Editing an antibody against a Chloroflexota ATP-binding protein

The target, an ATP-binding protein from Chloroflexota or possibly one domain of it: MSVNDRLVIDSRTEEIVRARDWLAEQAIRAKFSRETVGDLKLALTEAVSNVVCHSYDSEPGHQIILSLSVDDEALILTIRDFGRPFDVSLYQPPDLNKLHEGGYGVFLIHSLMDQVDYDTSSGAGATLTLVKRRSKNPSIGQVGEHT

The starting antibody Fv: VH: QVQLQQSGPGLVKPSGTLSLTCAVSGASARSLYVDSWVRQSPGRGLEWIGGIYFGRSINYSPSLKSRVTMSVDQPKNQFSLHLTSVTAADTAVYYCARREAKNQYWGQGTLVTVSS VL: DIQLTQSPSSLSVSVGDRVTITCRASQAIFILLAWYQQKPGKAPKLLLYAASRLKSGVPSRFSGSGSGTDFTLTISSLQPEDFATYYCQHSGFQQFFGGGTKVEIK

Predicted complex (target, then binder):
Amino acid sequence: MSVNDRLVIDSRTEEIVRARDWLAEQAIRAKFSRETVGDLKLALTEAVSNVVCHSYDSEPGHQIILSLSVDDEALILTIRDFGRPFDVSLYQPPDLNKLHEGGYGVFLIHSLMDQVDYDTSSGAGATLTLVKRRSKNPSIGQVGEHT
Amino acid sequence: QVQLQQSGPGLVKPSGTLSLTCAVSGASARSLYVDSWVRQSPGRGLEWIGGIYFGRSINYSPSLKSRVTMSVDQPKNQFSLHLTSVTAADTAVYYCARREAKNQYWGQGTLVTVSS
Amino acid sequence: DIQLTQSPSSLSVSVGDRVTITCRASQAIFILLAWYQQKPGKAPKLLLYAASRLKSGVPSRFSGSGSGTDFTLTISSLQPEDFATYYCQHSGFQQFFGGGTKVEIK
């Protein structure tokens, strides 16, 4: 199943519900399992929360552009912002209060997605790319060449 | 697929420096991962020494922080452990590891003995 | 610092038994907890991640639960190959292990 869709939201935490529901609906229509839909919702929530709180300093009125591409191999979600880039290389050892307040995001996203890319090369904000591959079925040998 | 190959001496004199290197092969260039060192003393559990997060940020176990240094050699796709001022208490099997999203890969393990 | 306390430290059990192992974090860690199995002379093997997510290829008799501070690994019907030591681990910026639980034949 092939899906391409886009959602633009405002830089407010209230918009996370709308983004999460949009993603869940698309992933369900694309036949991802309940577990995978759950993982996608959690990863998106953490990613958008990081953009609102850290890239835009909780200032409303900024754009967050969510793009979704789904095919028979994977779901690819991008989160585009125009704020201050988060630099993972400057990440300091966690203050547990800050980790509790949203520091989970990078570790949770890493734990739930198959691949994560963070690109600041555009010179204006950042693009976070999340990849979730479809389950590899052990019966991929469905091409029975032998009788 | 992803393979981790450890190298370094298995015998270190007291007060010396334990040095190990982990070479990574077969990894996807696009993966976000966590590289780490873990040790296990005879008859004891697993002890996390430190991690290199997402290819950049390093955090050390507080109990070892004063004696440990970790580093990355990106051209060689390697990461290393240095533990200074070793004593017999540092005798252990040392593992390097890489955690990708849903997979954990381990080096073969190196028994390091601290003895005269 | 996050400390993980596993209990019990050892179990003496028979094939077919239900095994329950607990891990308590000193501070809330949400679902950022992994479970490992280790057999003598081998590196640990990842069983579960994110508290309850089963790694590909791990038998469904293994399950995990918990969020926050209290986590449980369950083996619904122990098999001969399940005699091993089990560890929990925090999957955050501090990756401390629990003390381990040795599951032995009765």
């Amino acid at each position: 199943m092939s899906v391409n869709d886009r959602l633009v939201i405002d830089s407010r935490t209230e918009e996370i519900v709308r983004a999460r529901d949009w993603l869940a609906e698309q992933a369900i229509r694309a036949k991802f399992s309940r577990e995978t839909v759950g993982d996608l919702k959690l990863a998106l929530t953490e990613a958008v929360s990081n953009v609102v709180c850290h890239s835009y300093d909780s200032e409303p009125g900024h754009q967050i552009i969510l793009s979704l591409s789904v095919d028979d191999e994977a779901l690819i979600l991008t989160i585009r912002d125009f704020g201050r880039p988060f630099d993972v290389s400057l990440y300091q050892p966690p203050d547990l209060n800050k980790l509790h307040e949203g520091g989970y995001g990078v570790f949770l996203i890493h734990s739930l997605m198959d691949q994560v890319d963070y690109d600041t090369s555009s010179g204006a904000g950042a693009t976070l790319t999340l990849v979730k591959r479809r389950s590899k079925n052990p019966s991929i040998g469905q091409v029975g060449e032998h009788t | 697929q992803v393979q981790l190959q450890q190298s370094g001496p298995g015998l270190v004199k007291p007060s010396g420096t334990l040095s190990l290197t982990c070479a990574v092969s077969g990894a996807s260039a696009r993966s976000l991962y966590v590289d780490s060192w873990v040790r296990q003393s005879p008859g004891r559990g697993l002890e996390w020494i430190g991690g290199i997060y997402f290819g950049r940020s390093i955090n050390y176990s507080p109990s070892l922080k004063s004696r440990v240094t970790m580093s990355v050699d990106q051209p060689k796709n390697q990461f290393s452990l240095h533990l200074t001022s070793v004593t017999a208490a540092d005798t252990a099997v040392y593992y390097c590891a890489r955690r990708e999203a849903k997979n954990q890969y381990w080096g073969q393990g190196t028994l390091v003995t601290v003895s005269s | 610092d996050i400390q993980l306390t596993q209990s019990p430290s050892s179990l003496s059990v028979s094939v077919g038994d239900r095994v329950t192992i607990t891990c308590r974090a000193s501070q809330a860690i949400f679902i950022l907890l992994a479970w490992y199995q280790q057999k003598p002379g081998k590196a640990p093997k990842l069983l579960l991640y994110a508290a309850s997510r089963l790694k590909s290829g791990v038998p469904s008799r293994f399950s995990g639960s918990g969020s926050g501070t209290d986590f449980t690994l369950t083996i619904s019907s122990l098999q001969p190959e399940d005699f091993a030591t089990y560890y929990c681990q925090h999957s955050g910026f501090q990756q401390f292990f629990g003390g381990g639980t040795k599951v032995e034949i009765k």

The site includes a target helix bearing Phe107, Leu108 and His110, the strand from Asp114 to Asp119, and a nearby stretch from Val88 to Pro93. Binder residues are marked VH or VL and numbered sequentially along each chain; unmarked residues are the target's. Every structure and outcome here is a computer's prediction, with nothing measured in a lab. Each trial edits the incumbent, the best design so far, and is compared with it.

What comes of phenylalanine in place of VL Ser91, in CDR-L3? Result: the variant is expected to be a stronger binder and becomes the incumbent. Serine only grazes Phe107 and Ser111, whereas the ring rests against Phe107 and His110. VH Phe54 loses touch with Phe107, but filling space beside two target rings probably outweighs that.

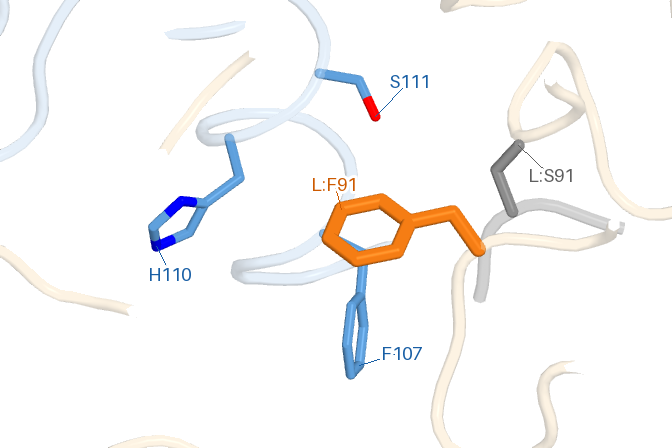
Phenylalanine in place of VL Ser91, with the old side chain gray, the new one orange, and target Phe107, His110 and Ser111 blue. In every panel, a dashed line is a polar contact in that particular model; a bond that most other predictions lack is treated as absent in the text.

What about tyrosine in place of VH Leu32, in CDR-H1, together with serine in place of VL Phe93, in CDR-L3? Result: the pair comes out behind in the prediction. Tyrosine keeps leucine's contacts with Val116 and Tyr118 and adds Val106 and His110. Serine retains Phe107 but gives up the loop from Tyr91 to Pro94. That loss is a plausible cause, though neither edit is tested alone.

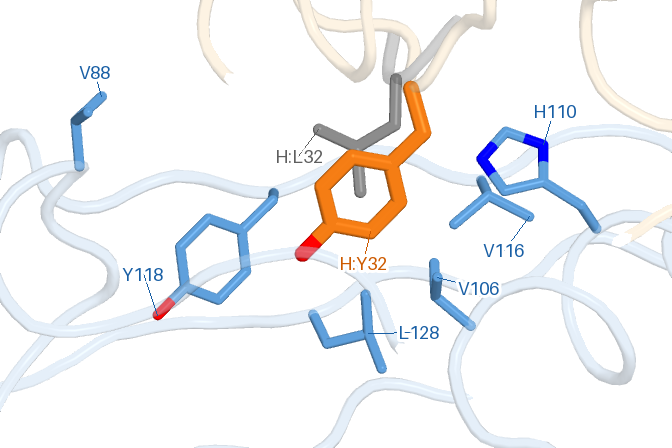
Tyrosine in place of VH Leu32, with Val106, His110, Val116 and Tyr118.

Suppose we put leucine in place of VH Ser57, in CDR-H2, and valine in place of VL Gly92, in CDR-L3? Result: a weaker binder is expected. Leucine trades serine's hydrogen bond to the Ser89 backbone for contact with Tyr91. Valine, like glycine, hardly reaches Phe107, and VH Lys102 gains contact with Met113. The lost bond or a less flexible loop could be responsible.

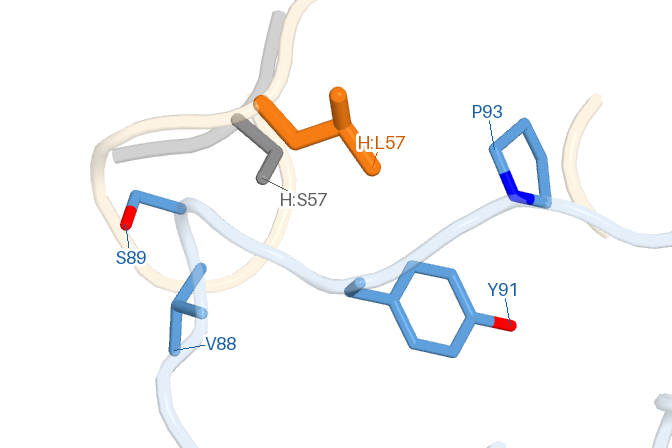
Leucine in place of VH Ser57, with Val88, Ser89, Tyr91 and Pro93.

How does lysine fare in place of VH Tyr53, in CDR-H2? Result: it falls far behind in the prediction. Tyrosine lies against Phe107, while the lysine variant cannot be placed reliably on the target. A flexible, charged chain is presumably a poor substitute for a ring here.

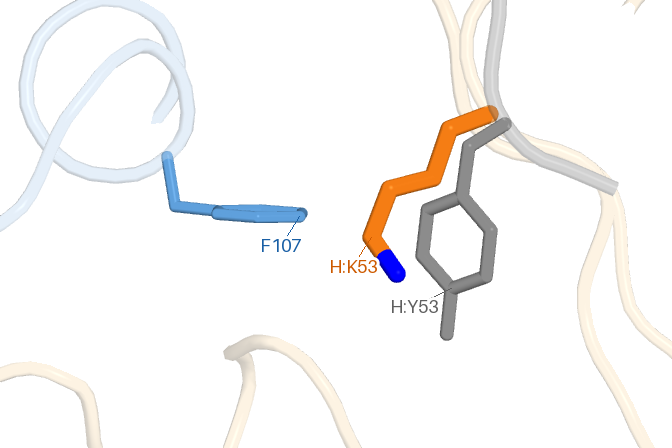
Lysine in place of VH Tyr53, laid onto the earlier design's pose beside Phe107.

And arginine in place of VL Phe30, in CDR-L1? Result: the prediction is essentially level, so the incumbent stays. Arginine keeps the contacts with Tyr104 and Leu108, drops Leu42, reaches Glu101 and forms a salt bridge with Glu46. Polar gains may simply offset the lost ring.

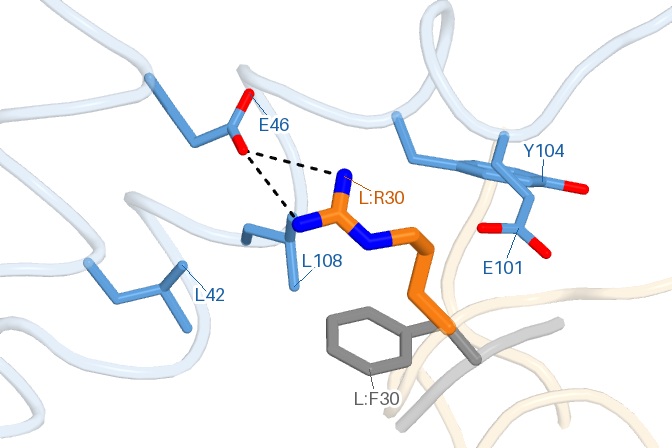
Arginine in place of VL Phe30, with Leu42, Glu46, Glu101, Tyr104 and Leu108.

What happens with arginine in place of VH Ser28 and lysine in place of VH Arg30, both in CDR-H1? Result: this design comes out ahead in the prediction, and both edits carry forward. Where serine just brushes Asp117, arginine forms a salt bridge with it and leans on Gln115. Lysine preserves the old arginine's backbone hydrogen bond with Tyr118 and salt bridge with Asp119, though not its Asp117 contact. Each aspartate now has a positive partner, a likely benefit, but this trial cannot divide the credit.

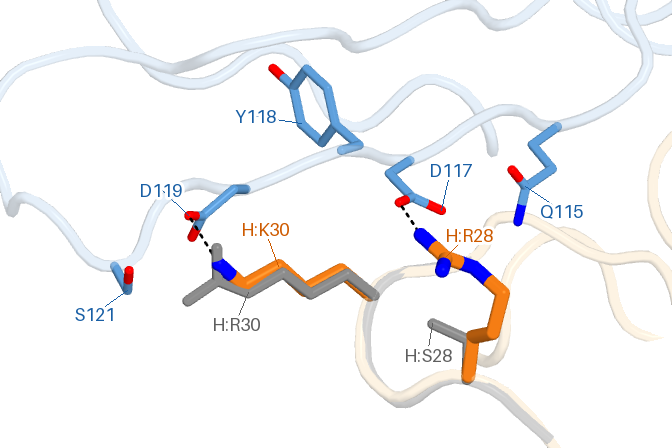
Arginine in place of VH Ser28 and lysine in place of VH Arg30, with Gln115, Asp117, Tyr118 and Asp119.

What does methionine do in place of VL Gln94, in CDR-L3? Result: predicted binding scarcely changes, and the edit is dropped. Glutamine skims Leu96, and methionine finds no lasting partner. Elsewhere, a salt bridge between VH Arg56 and Asp87 disappears without evident cost.

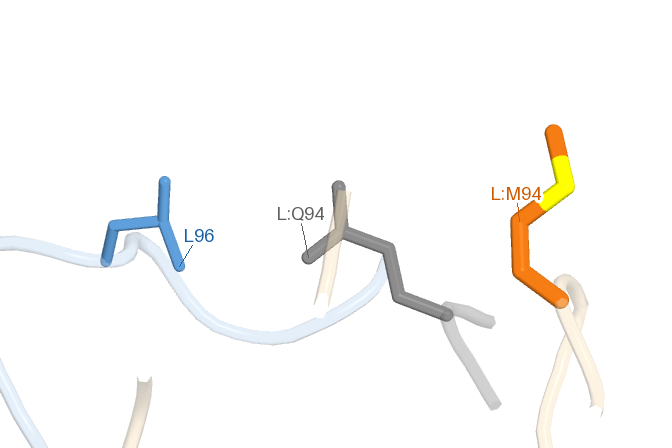
Methionine in place of VL Gln94, with Leu96.

Now, threonine in place of VH Arg28, in CDR-H1? Result: the variant is expected to be a weaker binder. The Asp117 salt bridge and Gln115 contact go, leaving only a faint touch on Asp117. This single edit supports a contribution from the arginine itself, probably through its reach and charge.

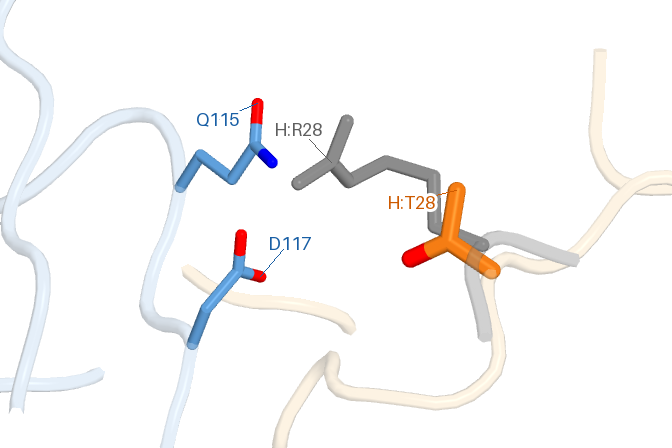
Threonine in place of VH Arg28, with Gln115 and Asp117.

Where does histidine in place of VH Phe54, in CDR-H2, leave us? Result: neither ahead nor behind in the prediction, with the incumbent unchanged. Phenylalanine sits against Val88, Val106 and His110; histidine meets Ser89 instead. Meanwhile VL Phe30 gains Leu42 and VL Phe93 loses Tyr91. The old hydrophobic contacts seem dispensable.

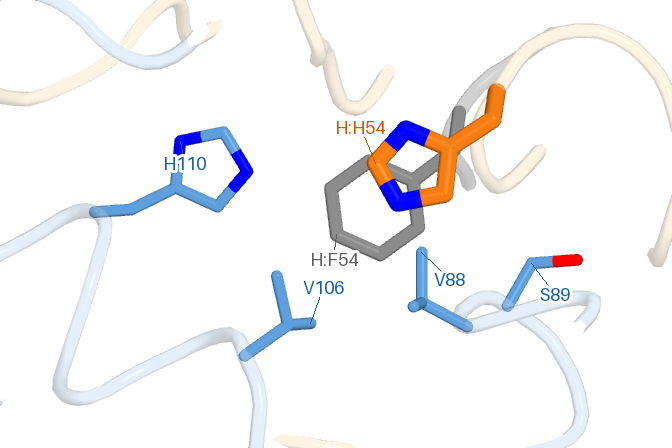
Histidine in place of VH Phe54, with Val88, Ser89, Val106 and His110.

What follows from arginine in place of VH Ala101, in CDR-H3? Result: a much weaker binder is expected. Alanine nestles against Asp114. Arginine touches Asp114 and Gln115 and hydrogen-bonds to His110 and Asp114, but the antibody shifts. VH Arg28 loses Gln115 and Asp117, and VH Lys30 loses its backbone bond with Tyr118. Making room for the side chain apparently disrupts the hold on the strand.

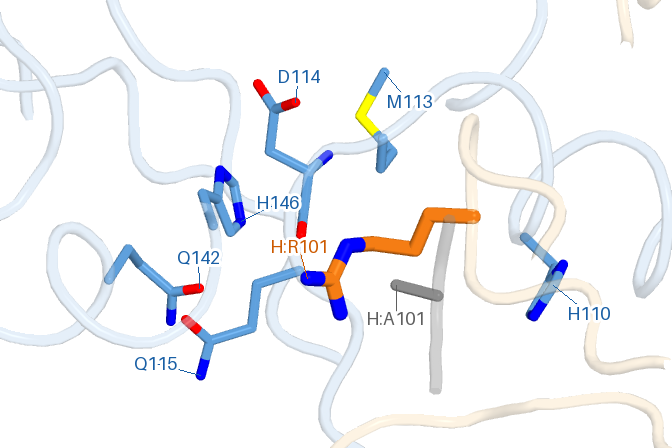
Arginine in place of VH Ala101, with His110, Met113, Asp114 and Gln115.

What if serine goes in place of VH Phe54, in CDR-H2? Result: it ties with the incumbent in the prediction and is not kept. Serine makes no persistent target contact, while VL Phe30 again picks up Leu42. Together with the histidine trial, this suggests that the ring contributes little overall.

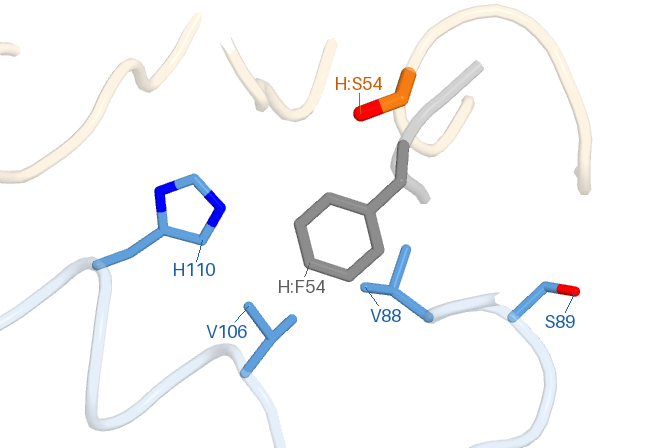
Serine in place of VH Phe54, with Val88, Ser89, Val106 and His110.

How about phenylalanine in place of VH Tyr53, in CDR-H2? Result: expected binding holds steady, and tyrosine stays. Both rings lie against Phe107. Set beside the lysine trial, this implies that the ring matters and the hydroxyl is optional.

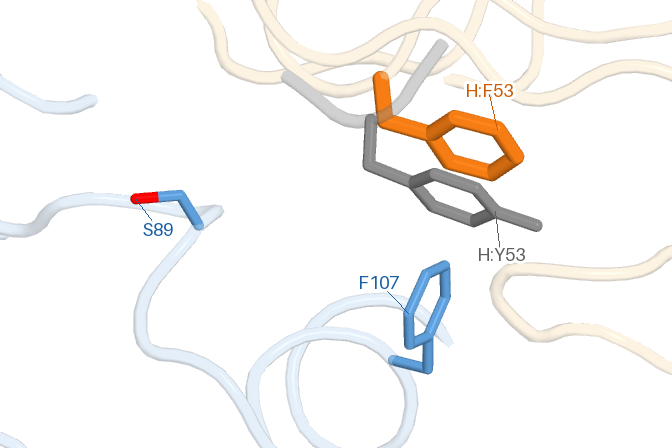
Phenylalanine in place of VH Tyr53, with Ser89 and Phe107.

And valine in place of VH Ala101, in CDR-H3? Result: the design comes out far behind in the prediction. The antibody adopts a different pose, with valine against Phe107, Leu108 and Ser111 instead of Asp114. Since a charged and a hydrophobic replacement both move the antibody, size is the likely problem.

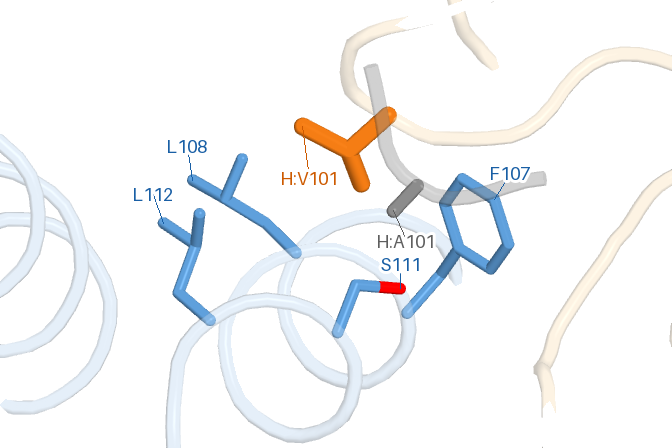
Valine in place of VH Ala101, with the old binder laid onto the new pose near Phe107, Leu108 and Ser111.

What is the effect of histidine in place of VH Tyr33, in CDR-H1? Result: the prediction shows no real difference, so the incumbent stands. Either ring only grazes His110. VL Phe30 gains Leu42 and VH Arg56 loses its Asp87 salt bridge, with little net effect.

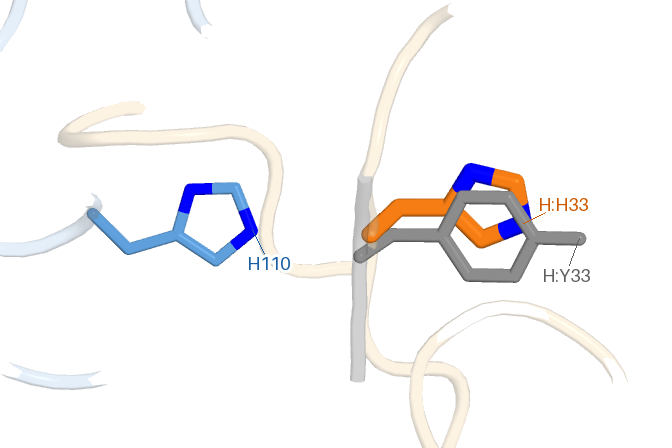
Histidine in place of VH Tyr33, with His110.

What do we get from asparagine in place of VH Lys102, in CDR-H3? Result: it is expected to be a stronger binder and takes over as incumbent. Lysine's salt bridge with Asp114 becomes a hydrogen bond, and the new residue also bonds to the backbones of His110 and Met113. VH Asn103 gains a bond to the Asp114 backbone, although VH Glu100 now lies near the like-charged Asp117. The shorter, neutral side chain probably lets the loop settle against the end of the helix.

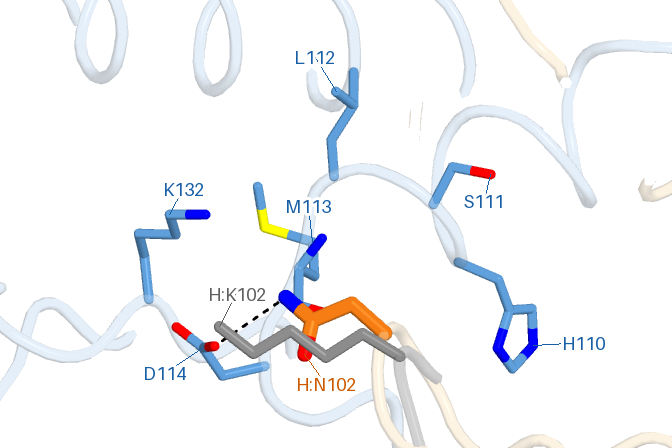
Asparagine in place of VH Lys102, with His110, Met113, Asp114 and Lys132.

The best design overall therefore carries VL Phe91, VH Arg28, VH Lys30 and VH Asn102. It comes out far ahead of the start in the prediction, with a confidently modelled interface.

Its sequence: VH: QVQLQQSGPGLVKPSGTLSLTCAVSGARAKSLYVDSWVRQSPGRGLEWIGGIYFGRSINYSPSLKSRVTMSVDQPKNQFSLHLTSVTAADTAVYYCARREANNQYWGQGTLVTVSS VL: DIQLTQSPSSLSVSVGDRVTITCRASQAIFILLAWYQQKPGKAPKLLLYAASRLKSGVPSRFSGSGSGTDFTLTISSLQPEDFATYYCQHFGFQQFFGGGTKVEIK

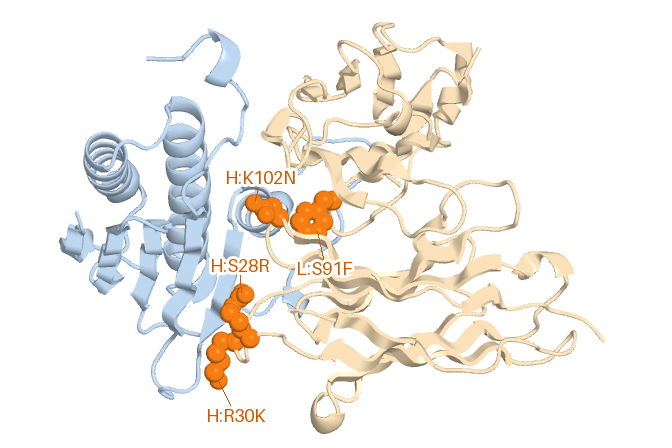
The whole final complex, target pale blue and binder pale orange, with side chains that differ from the start as orange spheres.

So what does this target want? The predictions favor aromatic rings around Phe107, at VL position 91 and VH position 53. VL Phe93 also meets Phe107, and VL Leu32 and VL Ile31 cover Leu108, though none of these three is tested alone. Along the strand, the favored design has VH Arg28 facing Asp117, a positive VH residue 30 facing Asp119, and backbone hydrogen bonds from VH positions 30 and 32. In CDR-H3, the predictions favor a small alanine at VH position 101 and a hydrogen-bonding asparagine at VH position 102.

They disfavor enlarging VH Ala101, putting lysine in place of VH Tyr53, or shortening VH Arg28 to threonine. VH positions 33 and 54 and VL positions 30 and 94 tolerate the replacements tried, with no predicted gain.